# Substitutions in a minibinder against IscA

The target was IscA from Bacillota, an iron-binding protein involved in Fe-S cluster assembly. Its site comprised several strands and neighbouring loops, with hydrophobic and charged side chains alongside exposed backbone.

Target sequence: MIVITEKAINFLNKKGRREVIIEYPEYRASCECAFVQVPEIFAKKPKTEENYCKTVVDGVEVFLSKQVALPAENDVTIDLDSFLGIKSLTVSGFKSED

Starting 75-residue minibinder: NLNPPEEDGSISAEMLQALFDLFGGDRDLFRRFVNAIDAMARRYMRQPPSKFSRAQMREIRKMRRFSRYAKRALQ

Here is the predicted structure of the unmutated complex.
């Protein structure tokens, strides 16, 4: 299932955002990376809903790309992390070691 | 000043601006810093993931995500 931490919910509420998209970033597919490609999270409304499966978690509308498979045996977690003191939403729990 | 892509609220534009201000608001200096972070992240991501712990890979992915967002804000 998809779970959202209290820190992530508080961050979204502070920004006045109630929609998130979980999908593979477009330009990530063109990277020469040995790291496994993982989905990322964006706090925005999709332009169209046809490519997403919509679910509501703790009052947040989660738009999961149809190209992203949810793991059967563990939760996907939406959390708040930081880099260089800059807070950002993250998503983890996908099969590829994340 | 920066022009962050405000349509995506997943990263704190306010905190990114504060970081930029620590560089004296110098766009060229900040861009060089961001490009160095991006180059470092890309170099790590080309190596076999078995060389890194889960925590290390998470930090490397954060470097890449930061650099992408900051580059858009510098456009």
């Amino acid at each position: 299932m998809i779970v959202i931490t209290e820190k992530a919910i508080n961050f979204l509420n502070k920004k006045g955002r109630r929609e998130v998209i979980i999908e593979y970033p477009e330009y990530r597919a063109s990277c020469e990376c040995a790291f496994v490609q993982v989905p990322e999270i964006f706090a925005k409304k999709p332009k169209t809903e046809e490519n997403y499966c919509k679910t509501v978690v703790d009052g947040v509308e989660v738009f999961l790309s149809k190209q992203v498979a949810l793991p059967a045996e563990n939760d996907v977690t939406i959390d708040l992390d930081s880099f260089l003191g800059i807070k950002s939403l993250t998503v983890s729990g996908f099969k590829s070691e994340d | 000043n920066l022009n962050p892509p405000e349509e995506d609220g997943s990263i704190s534009a306010e905190m990114l601006q504060a970081l930029f201000d620590l560089f004296g608001g110098d766009r060229d200096l900040f861009r060089r810093f961001v490009n160095a972070i991006d180059a470092m992240a890309r170099r790590y991501m080309r190596q076999p993931p078995s060389k890194f712990s889960r925590a290390q890979m998470r930090e490397i992915r954060k470097m890449r995500r930061f650099s992408r967002y900051a580059k858009r804000a510098l456009q």

All structures and outcomes came from computation, with no experimental measurement. Each candidate carried one substitution in the running best, initially the starting design.

## S10N

Binder loop residue S10 lay against target F42, A43 and L89, pairing backbones with L89. The S10N variant's predicted binding fell far below that of the running best. Asparagine added a hydrogen bond to the target I41 backbone, but binder E7 and D8 lost contacts, suggesting that the larger side chain displaced the loop.

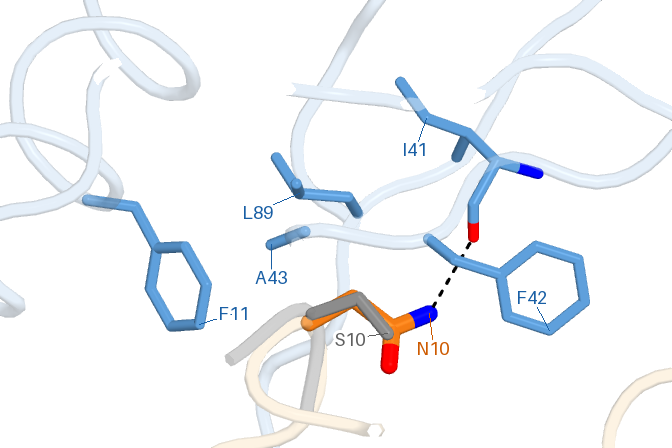
S10N, with the old side chain gray, the new one orange, and target residues including I41, F42 and L89 blue. Each close-up shows one of several predicted models, with close polar atoms joined by dashes; the text counts only contacts that most of the models share.

## M63F

M63, in binder helix 3, rested against target F83. The result for M63F was likely much worse binding. No reliable bound arrangement emerged, so contacts could not explain the decline.

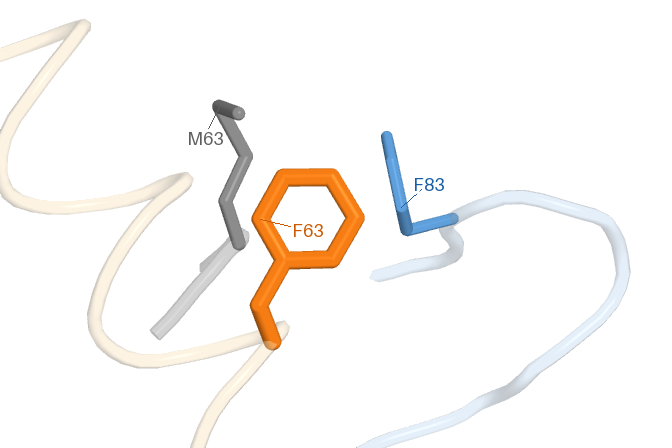
M63F beside target F83.

## R65Q

R65, in binder helix 3, hydrogen-bonded to the backbone of target I41 and L89. When R65Q was introduced, predicted binding declined. Glutamine touched target E40 instead and was probably too short to reach those backbone groups.

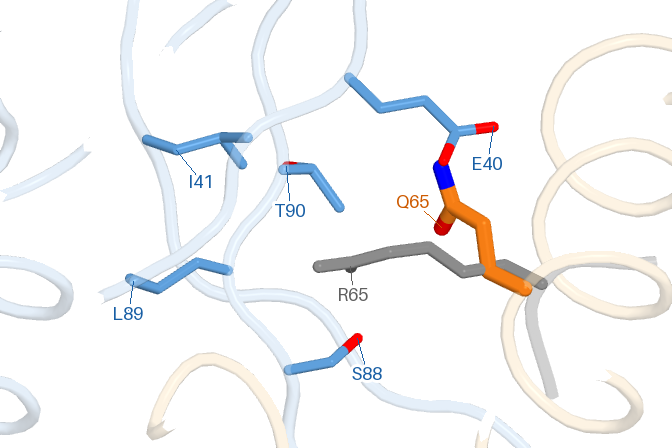
R65Q with target E40, I41 and L89.

## F66Y

F66, in binder helix 3, sat among target F83, L84 and I86. Following F66Y, the binder was expected to bind far less tightly. Tyrosine exchanged the target L84 contact for S88, perhaps because the ring shifted to accommodate a polar hydroxyl in this hydrophobic patch.

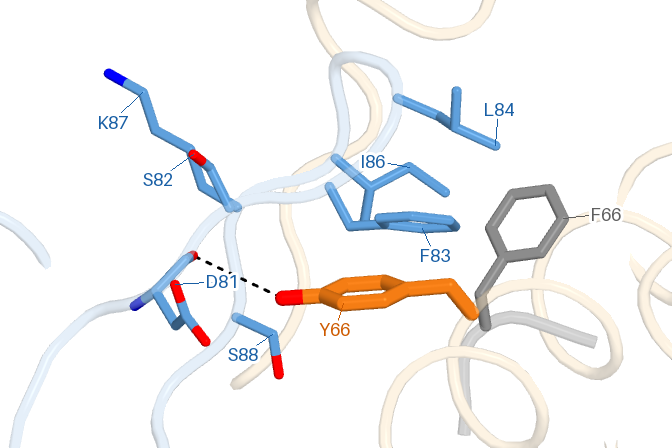
F66Y with target F83, L84, I86 and S88.

## D8V

Binder loop residue D8 contacted target F42 and hydrogen-bonded to the A43 backbone. The D8V variant was predicted to bind much worse. Valine made no stable contact, and binder E7 and G9 lost backbone bonds, although binder R58 gained a hydrogen bond to target T90. A branched, nonpolar residue may have disturbed the loop's shape.

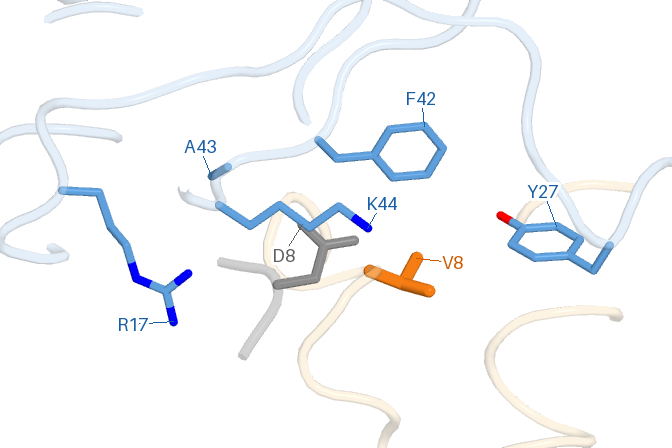
D8V near target R17, F42 and A43.

## D8S

Serine next replaced binder D8, the partner of target F42 and A43. This variant's modelled binding greatly underperformed the running best. Serine paired backbones with target A43, but neither it nor binder S10 touched target F42, and binder E7 and G9 again lost their bonds. Polarity alone apparently could not replace aspartate.

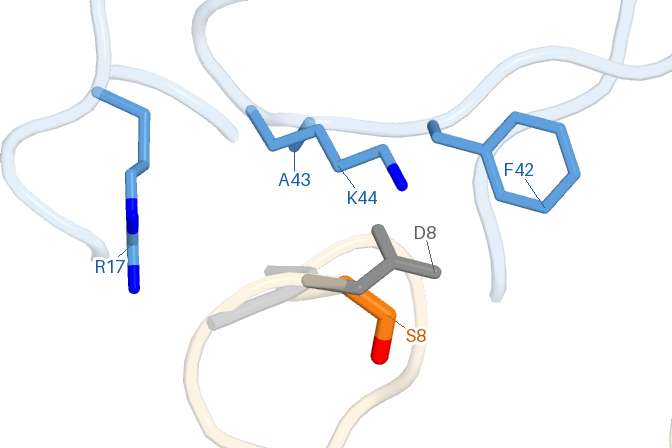
D8S near target F42, A43 and K44.

## G9N

Binder loop residue G9 shared a backbone hydrogen bond with target A43. For G9N, the prediction was essentially no change. Asparagine kept that bond and reached target K15 and R17, while binder E6 and E7 lost their bonds to R17. The gains and losses plausibly cancelled.

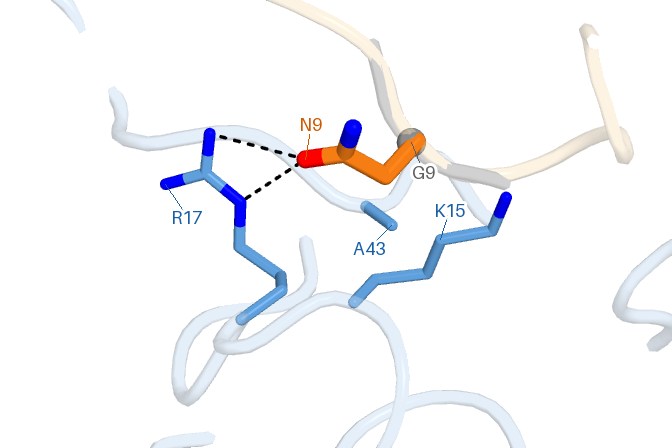
G9N with target K15, R17 and A43.

## S12D

Binder loop residue S12 paired backbones with target K87. With S12D introduced, predicted binding improved, and this candidate became the running best. Aspartate retained the pairing, contacted target F11 and K87, and formed a salt bridge with target K15. Its negative charge probably suited the nearby lysines.

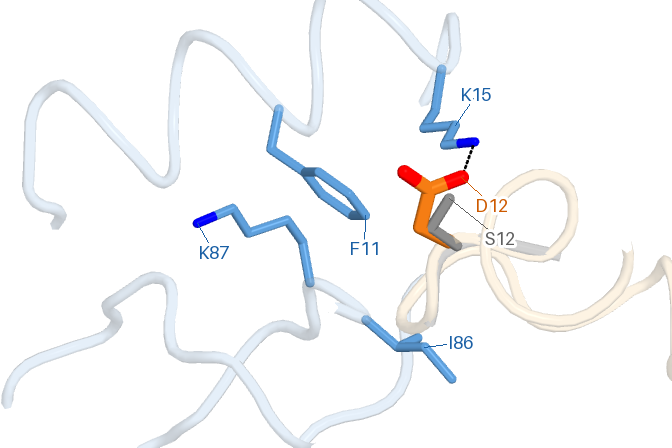
S12D with target F11, K15 and K87.

## M45F

M45, in binder helix 2, touched target C33 and F35 and paired backbones with A34 and F35. After M45F, weaker binding was expected. Phenylalanine reached target C31 but lost the backbone bond to F35, which also lost contact with binder P49. The rigid ring may have fitted this target loop less well than flexible methionine.

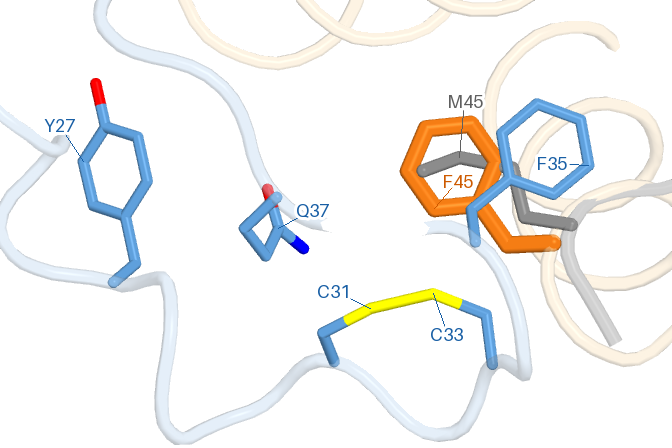
M45F with target C31, C33 and F35.

## L16I

L16, in binder helix 1, lay against target I86. The L16I variant was predicted to bind about as well as the running best and was not retained. Isoleucine kept the contact, and binder I11 also reached target I86, suggesting that either hydrophobic isomer fitted.

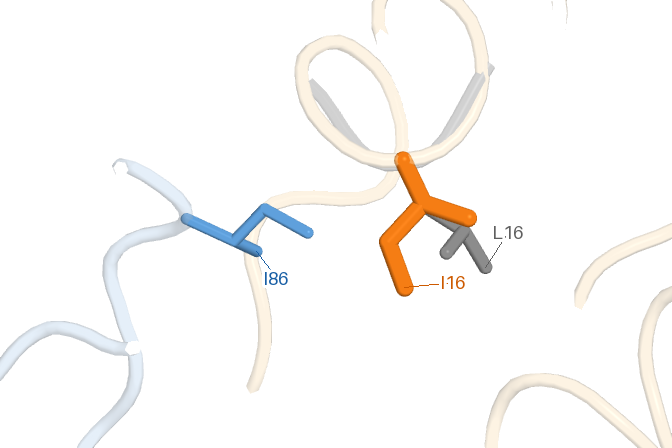
L16I beside target I86.

## M15D

M15, in binder helix 1, contacted target I86. The M15D variant's computed binding outperformed the running best, and the substitution was carried forward with S12D. Aspartate still touched I86 and added a salt bridge to target K87 and a hydrogen bond to its backbone. Binder D12 also formed a salt bridge with that lysine, so charge pairing was the likely benefit.

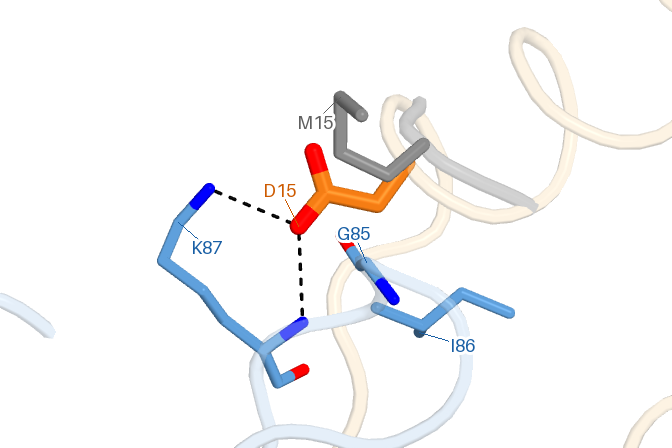
M15D with target G85, I86 and K87.

## Y44K

Y44, in binder helix 2, only grazed target F35. The outcome for Y44K was likely worse binding. Lysine found no lasting partner. Binder M45 and R64 gained contacts with target E32, but binder E6, D8 and G9 lost hydrogen bonds, suggesting an indirect effect on how the binder sat.

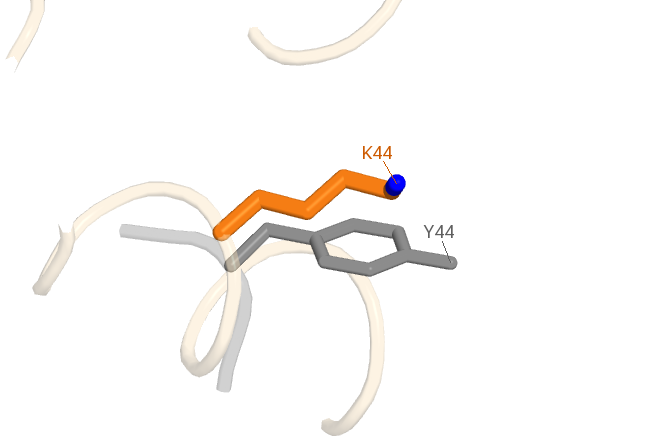
Y44K, with no target residue close enough to be drawn.

## G9R

Arginine replaced binder G9, whose contact was the backbone bond to target A43. On introduction of G9R, modelled binding improved, giving a new running best. Arginine kept that bond, lay along target K15 and R17, and hydrogen-bonded to the K15 and G16 backbone. Binder E6 lost its bond to target R17, but binder E7 kept its own, unlike in G9N. The added backbone bonds apparently outweighed repulsion from R17.

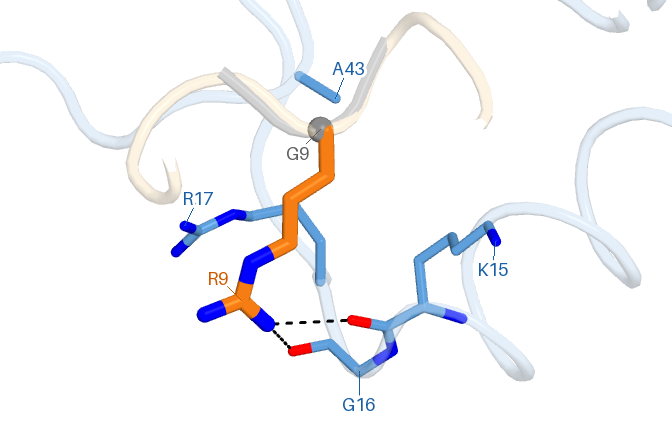
G9R with target K15, G16, R17 and A43.

## K62W

K62, in binder helix 3, formed a salt bridge with target D81, bonded to the S82 backbone and touched F83. Following K62W, binding was expected to be about as tight as before, and lysine was kept. Tryptophan contacted target F83, L84 and I86 and hydrogen-bonded to S88. These gains may have been offset by losing lysine's polar bonds and contacts from binder I11, L16 and L19.

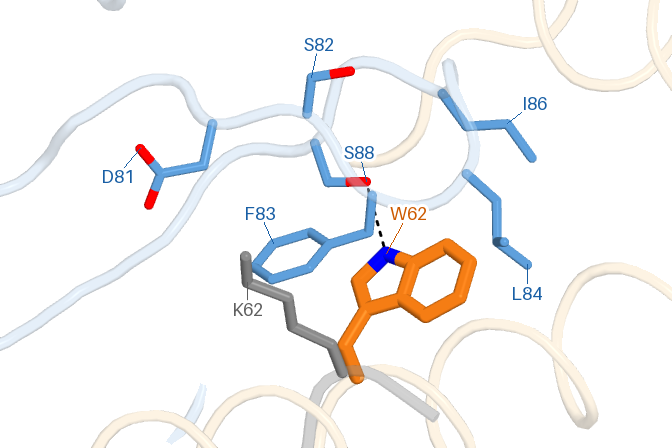
K62W with target D81, F83, L84, I86 and S88.

## S10M

Binder S10 still lay against target F42, A43 and L89. The S10M variant was predicted to bind far worse. Methionine kept only the F42 contact and the backbone bond to L89. Despite gains elsewhere, including a salt bridge from binder D8 to target K44, binder E7 and D8 lost the same contacts as in S10N. This suggested little room at position 10.

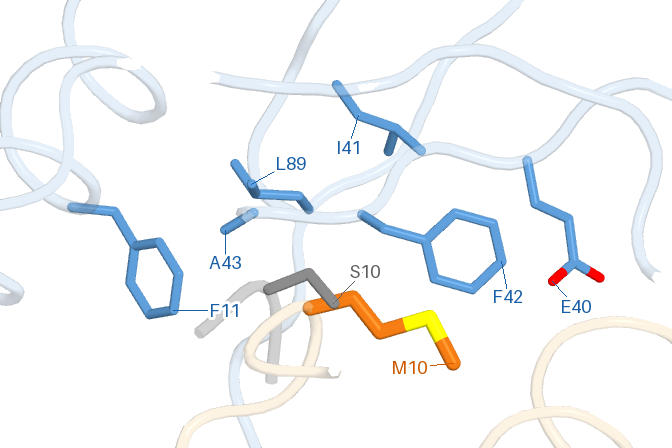
S10M with target F42, A43 and L89.

## F33L

F33, in binder helix 2, touched target L84. The F33L variant's predicted binding paralleled the running best, which stayed unchanged. Leucine made no persistent target contact, implying that the original one contributed little.

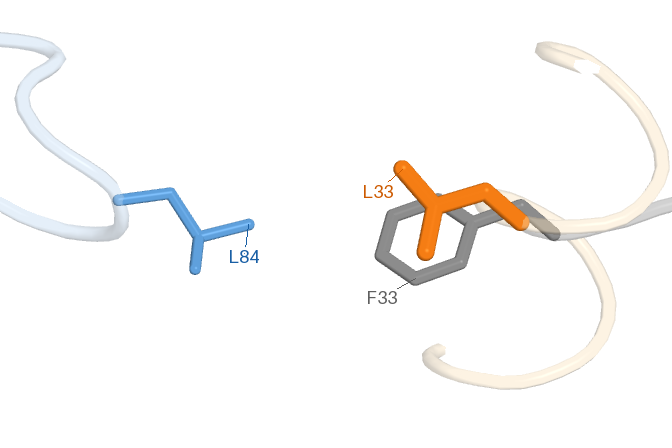
F33L beside target L84.

## S12D, M15D and G9R together

The overall best design carried S12D, M15D and G9R. It was predicted to bind far better than the starting design, with a confidently modelled interface.

Final sequence: NLNPPEEDRSIDAEDLQALFDLFGGDRDLFRRFVNAIDAMARRYMRQPPSKFSRAQMREIRKMRRFSRYAKRALQ

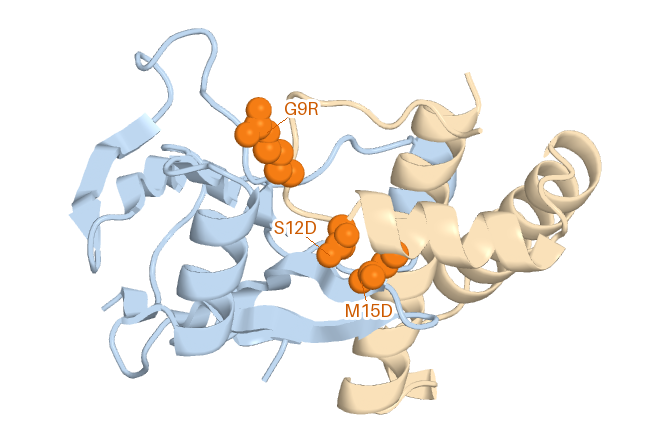
The final complex, with the target pale blue, the binder pale orange and the substituted side chains as orange spheres.

The predictions favored a binder loop, spanning positions 7 to 12, that paired with the backbone of target A43, K87 and L89. Within it, they favored aspartate at 8, a small serine at 10, and arginine at 9, long enough to reach the backbone of target K15 and G16. Aspartates at binder positions 12 and 15 complemented the positive patch formed by target K15 and K87.

In the binder's helices, the predictions favored flexible M45 against target F35, M63 and F66 at the hydrophobic patch around target F83, and R65 for its long reach to the target backbone. Binder positions 16, 33 and 62 tolerated the substitutions tried, without gain. The changes to avoid, by these predictions, were larger residues at 10, valine or serine at 8, phenylalanine at 45 or 63, lysine at 44, glutamine at 65 and an added hydroxyl at 66.